# An antibody Fv against an Enterococcus PepSY domain-containing protein

This site on an Enterococcus PepSY domain-containing protein poses a problem of mixed chemistry. A helix ends in a loop beside a set of strands, putting polar side chains and backbone carbonyls next to small hydrophobic patches. A binder has to cover the patches without burying polar groups that lack a partner.

Target sequence: MKRILIGLALLIIFGHTTVGHTASFMNSKKISISVEEAVSIFQTEYPNTDITSLELDRSFGKYYYEIEGVDDSIEYKLTIDAKNKKVKNKEQELLDVEDQGSEQKKIDFSTIISTKQASKIAINHIGKGKTTDWKLDKNLSTTYWEVTVKKIGKTSKVSIDAISGKVLAVEEDD

Starting Fv: VH: QVQLQQPGAELVKPGASVKLSCKASGYTLTSYYMHWVKQRPGHGLEWIGEINPGNGKTNYNEKIQKKATLTADKSSSTAFMQLSSLTSEDSAVYYCARGGPSSAFGVWGAGTTVTVSS VL: DILLTQSPAILSVSPGERVSFSCRASQSVNMFLHWYQQRTNGSPRLLIKYAIILESGIPSRFSGSGSGTDFTLSINSVESEDIANYYCQQTLQKPLTFGSGTKLEIK

Predicted complex (target, then binder):
Amino acid sequence: MKRILIGLALLIIFGHTTVGHTASFMNSKKISISVEEAVSIFQTEYPNTDITSLELDRSFGKYYYEIEGVDDSIEYKLTIDAKNKKVKNKEQELLDVEDQGSEQKKIDFSTIISTKQASKIAINHIGKGKTTDWKLDKNLSTTYWEVTVKKIGKTSKVSIDAISGKVLAVEEDD
Amino acid sequence: QVQLQQPGAELVKPGASVKLSCKASGYTLTSYYMHWVKQRPGHGLEWIGEINPGNGKTNYNEKIQKKATLTADKSSSTAFMQLSSLTSEDSAVYYCARGGPSSAFGVWGAGTTVTVSS
Amino acid sequence: DILLTQSPAILSVSPGERVSFSCRASQSVNMFLHWYQQRTNGSPRLLIKYAIILESGIPSRFSGSGSGTDFTLSINSVESEDIANYYCQQTLQKPLTFGSGTKLEIK
Repeated sequence: MKRILIGLALLIIFGHTTVGHTASFMNSKKISISVEEAVSIFQTEYPNTDITSLELDRSFGKYYYEIEGVDDSIEYKLTIDAKNKKVKNKEQELLDVEDQGSEQKKIDFSTIISTKQASKIAINHIGKGKTTDWKLDKNLSTTYWEVTVKKIGKTSKVSIDAISGKVLAVEEDD
Repeated sequence: QVQLQQPGAELVKPGASVKLSCKASGYTLTSYYMHWVKQRPGHGLEWIGEINPGNGKTNYNEKIQKKATLTADKSSSTAFMQLSSLTSEDSAVYYCARGGPSSAFGVWGAGTTVTVSS
Repeated sequence: DILLTQSPAILSVSPGERVSFSCRASQSVNMFLHWYQQRTNGSPRLLIKYAIILESGIPSRFSGSGSGTDFTLSINSVESEDIANYYCQQTLQKPLTFGSGTKLEIK
């Protein structure tokens, strides 16, 4: 059952527990490629495109970036091994006529907080846990990180304003 | 104004090599792939290959005996195609064209006519 | 390799007539099919991209239709400057391939 915590949870200081140094460092051996470097790889492969989403998640024990970007006609998707930089998959799809030339979902990477910062915010809000997955997306005018935090028997997804660091929502799966 | 400048003609002997240039102006060379296309009289248009000037990666038409080597020089904003071991069958017009990896070719050079005289 | 078959090889029409060019792919290229014009002694010029999208700066008398394997380029009122060869191209699968072309002649 999915629980959605929607509300102006004004700066709820959930105890004064230190953000786990272990949570950030436990992923560092499997993730050698920064968001900036993954974006650069995408932009080199697909020059003159606007990135619309970025996801960093696991498949079969390895971390991958999945980056989506558009030109005026095509949506491209690139899958990058987060440790060795190898491109694992390339996909392309023609945009619907209504979506061609749209800038509504373009992400400005110069304005966003890092995955490390987003992880610290998510863990601080949930308490203890391990960050495992990150998704960067834009809804209307809001660019946000969705950070997955795992505890024993519980998974939470924390939505964080990617510019301000404000927690926007929490979704829990039992 | 976006342009691709190619020399008009090259005369070469059989068995020799030639390096064809394609100078980009009015845009940043690394913003697009560069494609090369061969046109022999009576044979239409034949895709030779592409280069991504941003990382130097190339893709060639493997159906054609590989005679071409594609390179790019960011500092001079110039793409190159070297053709080697030339025969009379290599006499053709060679175009460079700007495009993406799966997009149409929106900008073309004027072409270089290569004549291999026996 | 994806073979593009253009027909007919030659179209001969009078000024002001509507003309259509056919391109058929040996397997689906989805919408990744483009049309070029090449005048005598000129470079190819992009007319239509992704089967149906008119390139900026191309006269509105040109249009494209089709998807998958069967594509049509149309000129709704032929003008004398339209004398050229017309080529289709697919960019879905490498190697990229062109059709053999159709020559447009004006009577």

All structures and outcomes here come from computation, and none from experiment. HC and LC mark the antibody's heavy and light chains, each numbered sequentially, and target residues carry no prefix. Each candidate is made from, and compared with, the parent, meaning the best design so far.

## The rim around T44 and P47

The first candidate carries HC G54→I in CDR-H2, where the glycine has no steady contact with the target. It ranks higher and becomes the parent. The isoleucine rests against T44 and P47, probably covering the threonine methyl and the proline ring. That seems to outweigh the loss of both the HC N55 contact with T44 and the LC K49 salt bridge to D72.

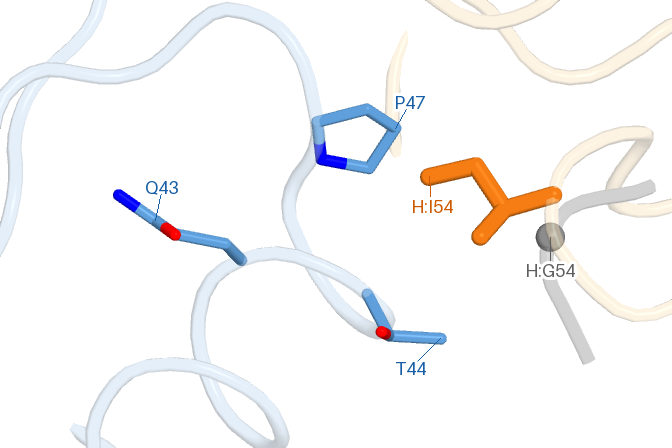
HC G54→I near Q43, T44 and P47, with the old side chain gray, the new one orange and target residues blue. Throughout, dashed lines are the polar contacts of just the one model drawn; some don't hold up in repeat predictions, and the text doesn't count them.

HC S31→W + HC N52→L + LC F32→Q changes a serine that grazes P47 and N48, an asparagine hydrogen-bonded to the T44 backbone, and a phenylalanine lying against I74 and Q92. The result is a far poorer predicted binder. No reliable complex emerges, and the blame cannot be divided among the mutations.

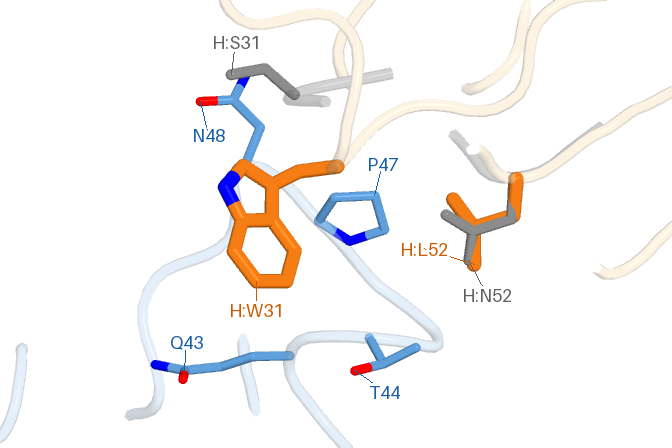
HC S31→W + HC N52→L, laid onto the parent's pose near T44, P47 and N48.

In HC S31→T + HC I54→R + HC P101→S, the same serine changes along with the isoleucine on T44 and P47 and the CDR-H3 proline that sits against Y46. This candidate ranks far lower, with an uncertain pose. Two nonpolar contact residues turn polar at once, and either could matter.

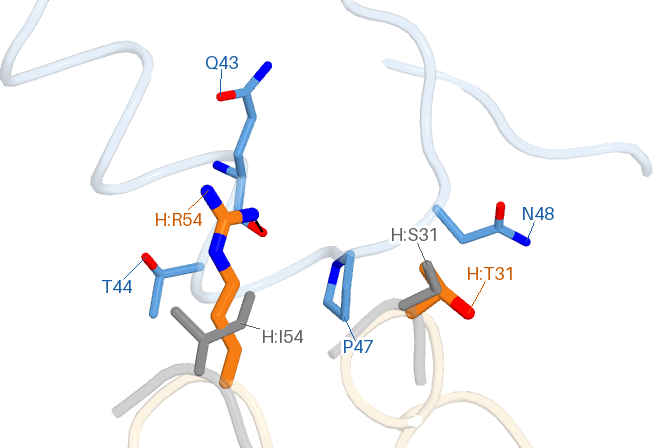
HC S31→T + HC I54→R near T44, P47 and N48.

## The end of the helix

HC Y33→H replaces a CDR-H1 tyrosine that hydrogen-bonds to the E45 backbone and lies against P47. Predicted binding is much poorer, and the Fv has no dependable placement. Histidine is aromatic but shorter, so it may be unable to reach the backbone while covering the proline.

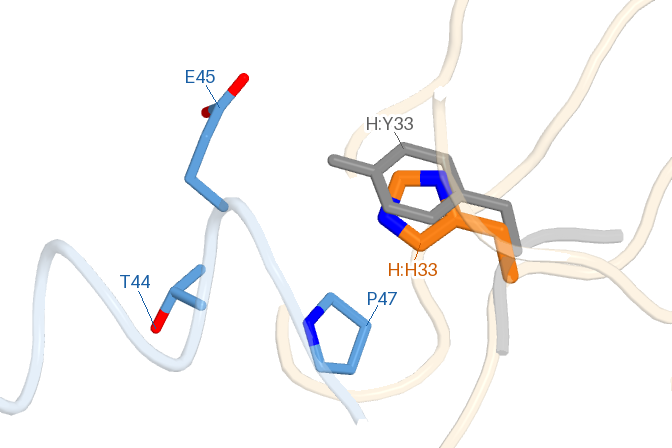
HC Y33→H beside T44, E45 and P47.

HC N52→K alters only the CDR-H2 asparagine bonded to the T44 backbone. It ranks well below the parent and leaves the pose unresolved. Lysine can donate hydrogen bonds, but its charged tip probably overshoots a partner this close.

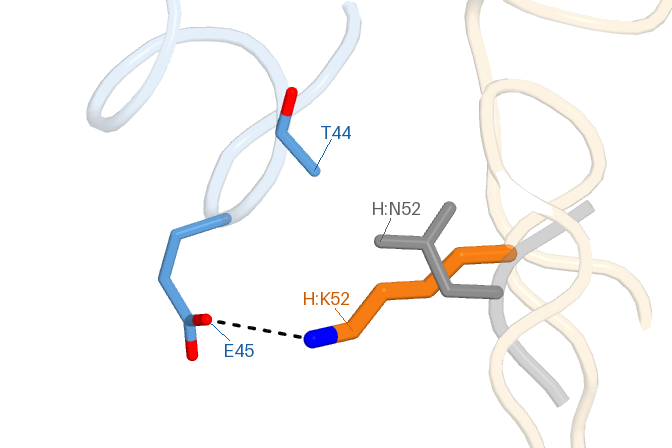
HC N52→K beside T44 and E45.

HC N52→S puts a small hydroxyl in place of that backbone-bonding amide. This too is a far poorer predicted binder, without a trustworthy pose. Serine may fall short, which suggests that the position depends on asparagine's reach as well as its polarity.

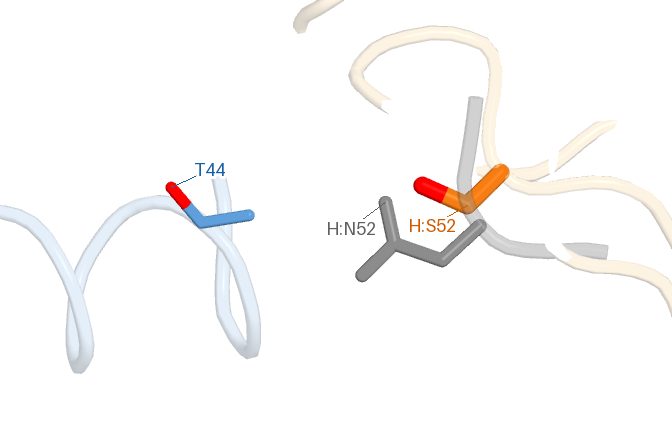
HC N52→S beside T44.

HC Y33→R exchanges the tyrosine on E45 and P47 for a long cation. The candidate ranks much lower and does not settle on the target. A nearby glutamate might seem to invite arginine, but the existing bond is to its backbone, and a flexible chain probably covers P47 less well than a ring.

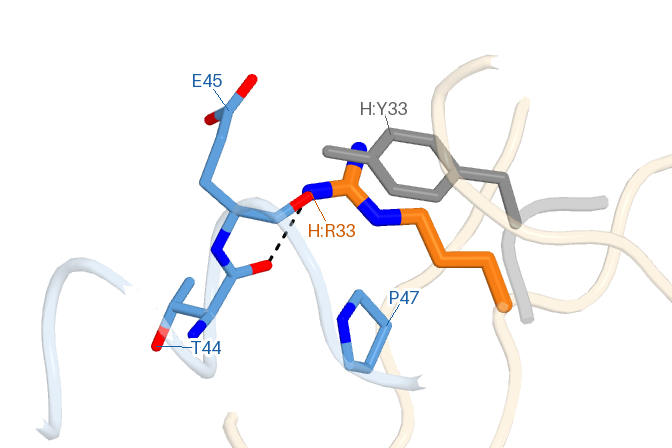
HC Y33→R beside T44, E45 and P47.

With HC I54→K, a charge replaces the branched hydrocarbon on T44 and P47. Predicted binding falls sharply, and no clear pose remains. Even glycine supports a complex here, so lysine probably brings a penalty of its own, perhaps from crowding its charge against a largely nonpolar patch.

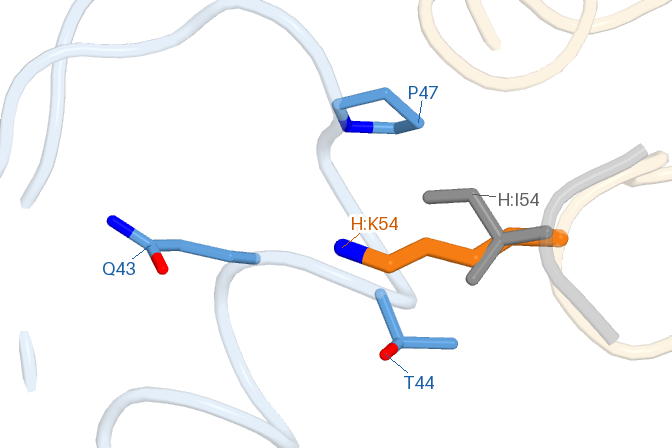
HC I54→K near Q43, T44 and P47.

## N48, Q92 and the surface between

HC Y32→R removes a CDR-H1 tyrosine that hydrogen-bonds to N48. It is a much poorer predicted binder, with no reliable placement. Arginine could also bond to an amide, so the ring's shape or the added charge may be what matters.

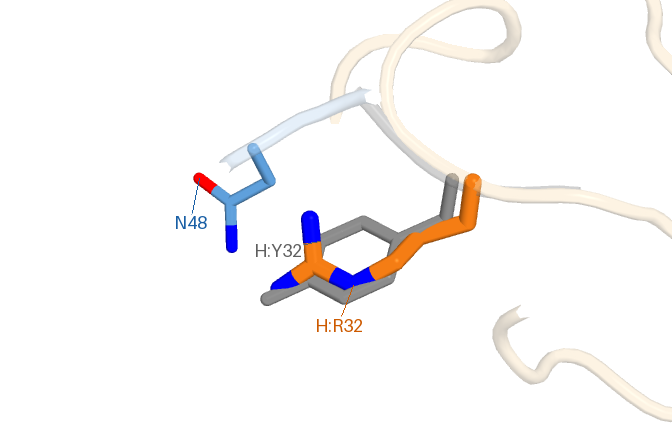
HC Y32→R beside N48.

LC L92→R changes a CDR-L3 leucine that only brushes the target's Q92. This candidate ranks far lower, and its pose is uncertain. So faint a contact does not explain a loss this large.

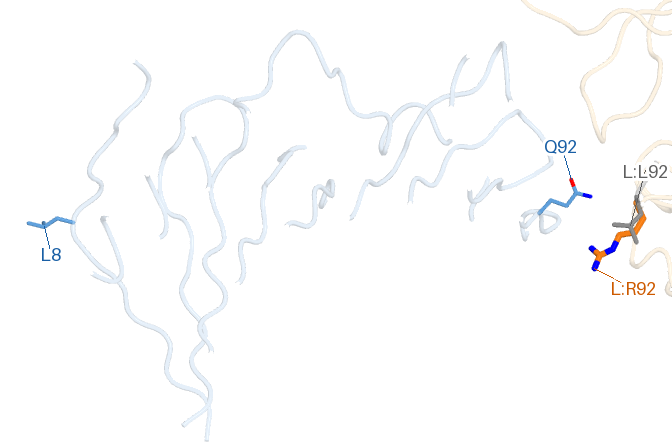
LC L92→R with target residues L8 and Q92.

HC P101→M swaps the proline against Y46 for a longer, flexible hydrophobic residue. The ranking drops steeply, and no convincing complex forms. Hydrophobicity alone seems insufficient, perhaps because proline's compact ring both fits Y46 and shapes CDR-H3.

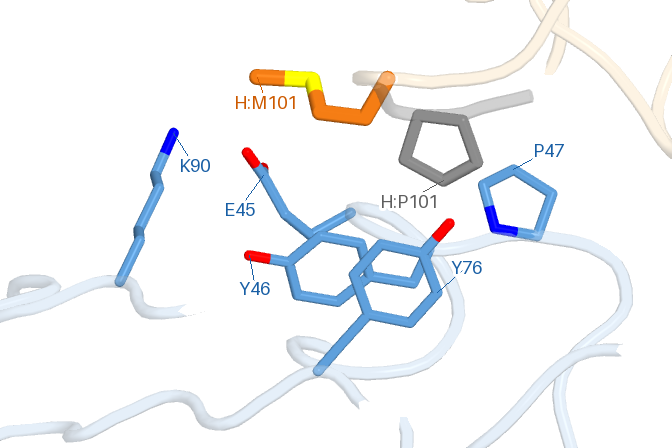
HC P101→M near Y46, P47 and Y76.

HC Y33→M takes away the ring on P47 and the hydroxyl bonded to the E45 backbone. The outcome is a far poorer predicted binder with no dependable pose. Taken with histidine and arginine, methionine suggests that this position needs a ring and a well-placed donor together.

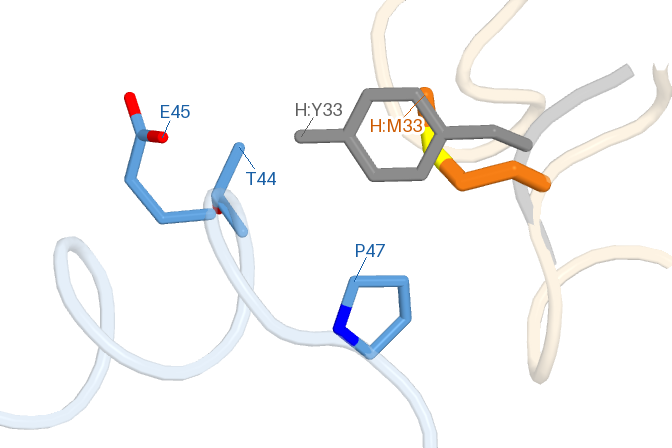
HC Y33→M beside T44, E45 and P47.

## CDR-H1 and the strand face

HC Y33→M + HC P101→T + LC F32→W changes the residues contacting E45 and P47, Y46, and I74 and Q92, respectively. It ranks far below the parent, without a settled pose. HC Y33→M causes a large drop by itself, so little can be learned about the other two.

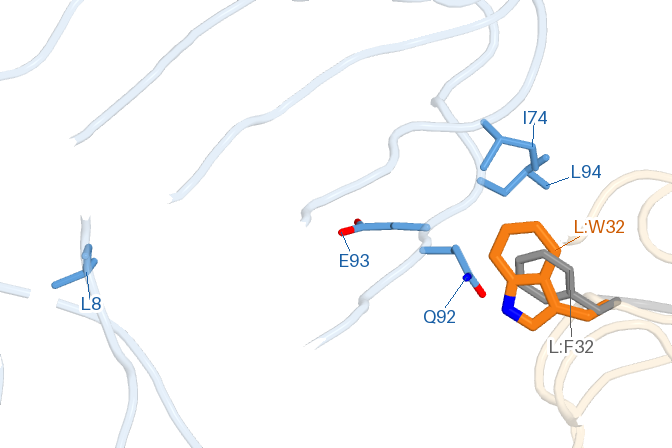
LC F32→W near I74, Q92, E93 and L94.

HC S31→Y enlarges the serine that skims P47 and N48. The candidate ranks about level with the parent, which is retained. The tyrosine lies against N48, so there is room for a ring, though this peripheral contact appears to add little.

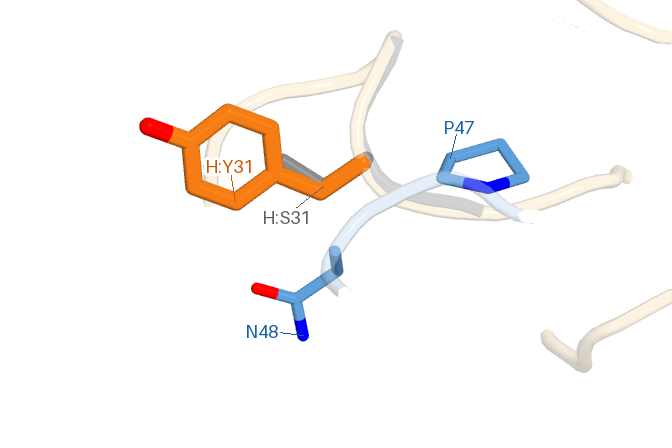
HC S31→Y beside P47 and N48.

LC F32→Y adds a hydroxyl to the CDR-L1 ring that rests on I74 and Q92. Predicted binding is far poorer, and the pose becomes unreliable. The ring may sit too snugly for an extra atom, or the hydroxyl may be buried without a partner.

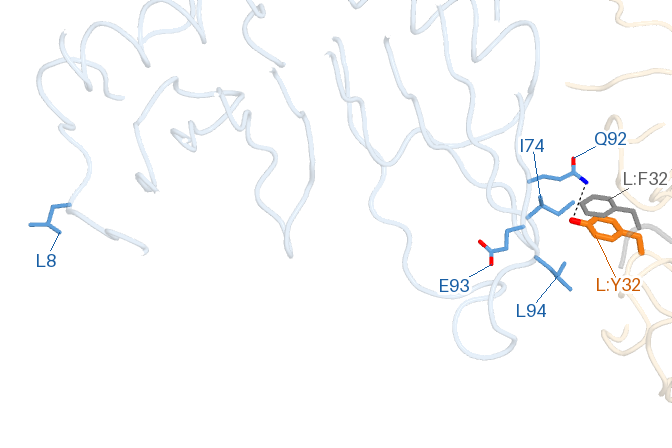
LC F32→Y near I74, Q92, E93 and L94.

## The P47 loop and the interface edges

HC G100→N gives a side chain to a CDR-H3 glycine with no steady target contact. It is a far better predicted binder and becomes the parent. The asparagine hydrogen-bonds to the P47 backbone, the neighboring HC P101 gains a backbone hydrogen bond to Y76, and HC N55 again touches T44. The short amide probably satisfies a free carbonyl and helps seat the loop.

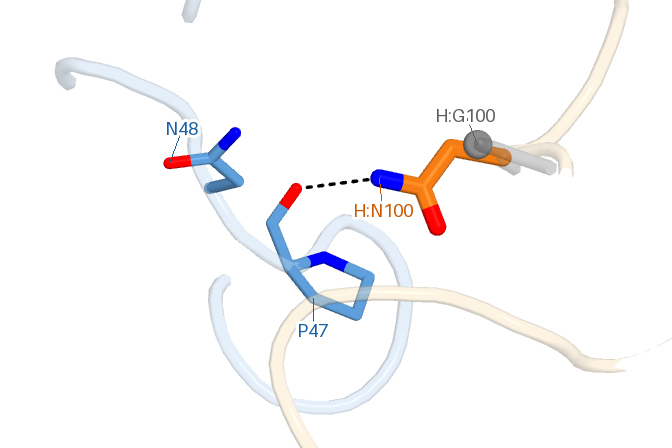
HC G100→N beside P47 and N48.

HC S31→F + LC M31→Q + LC I52→M changes the serine grazing P47 and N48, a CDR-L1 methionine against L94, and a CDR-L2 isoleucine with no steady contact. The candidate ranks higher, and all three mutations are kept. HC F31 rests on N48, LC Q31 maintains the L94 contact, and LC M52 still makes no steady contact. No single mutation can be credited, especially as tyrosine at HC 31 makes a similar contact without a gain.

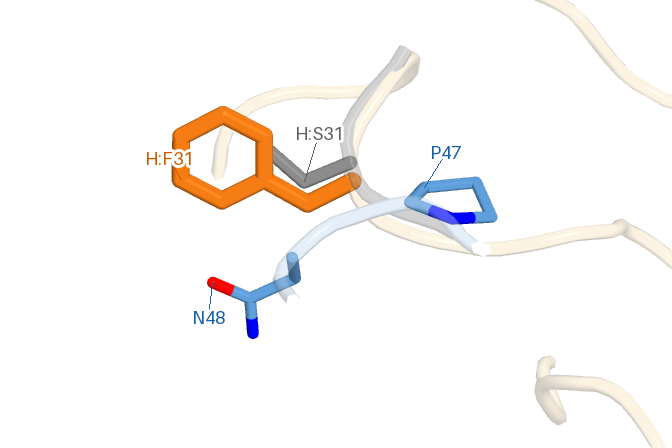
HC S31→F beside P47 and N48.

## What this target wants

The best design overall carries HC S31→F + HC G54→I + HC G100→N + LC M31→Q + LC I52→M. It is a far better predicted binder than the starting Fv, with a confidently modelled interface.

Final Fv: VH: QVQLQQPGAELVKPGASVKLSCKASGYTLTFYYMHWVKQRPGHGLEWIGEINPINGKTNYNEKIQKKATLTADKSSSTAFMQLSSLTSEDSAVYYCARGNPSSAFGVWGAGTTVTVSS VL: DILLTQSPAILSVSPGERVSFSCRASQSVNQFLHWYQQRTNGSPRLLIKYAMILESGIPSRFSGSGSGTDFTLSINSVESEDIANYYCQQTLQKPLTFGSGTKLEIK

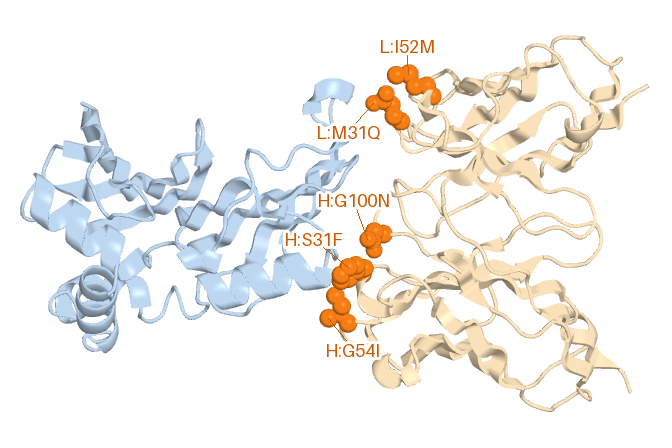
The whole final complex, with the target pale blue, the binder pale orange and side chains that differ from the start as orange spheres.

At the helix end and the following loop, the predictions favor neutral hydrogen bonds to the target's backbone, surrounded by close packing. HC Y33 bonds to E45 and covers P47, HC N52 bonds to T44, and the hydrophobic HC I54 covers T44 and P47. In CDR-H3, they favor a compact proline at HC 101, against Y46 and bonded to Y76, and asparagine at HC 100. The latter gives the largest predicted gain, although its bond to P47 is not among the final model's contacts. Neither is the bond from HC Y32 to N48.

On the strand face, the predictions favor keeping the aromatic cover: LC F32, with no hydroxyl, on I74, Q92 and E93, and the untested LC Y50 on S73, I74 and L94. The edges look more tolerant, accepting a ring at HC 31 and methionine or glutamine at LC 31.

The predictions disfavor lysine or arginine wherever they are tried (HC 32, 33, 52 and 54, and LC 92). They also disfavor changing the length or shape of HC Y33, HC N52, HC P101 or LC F32, even with seemingly conservative replacements.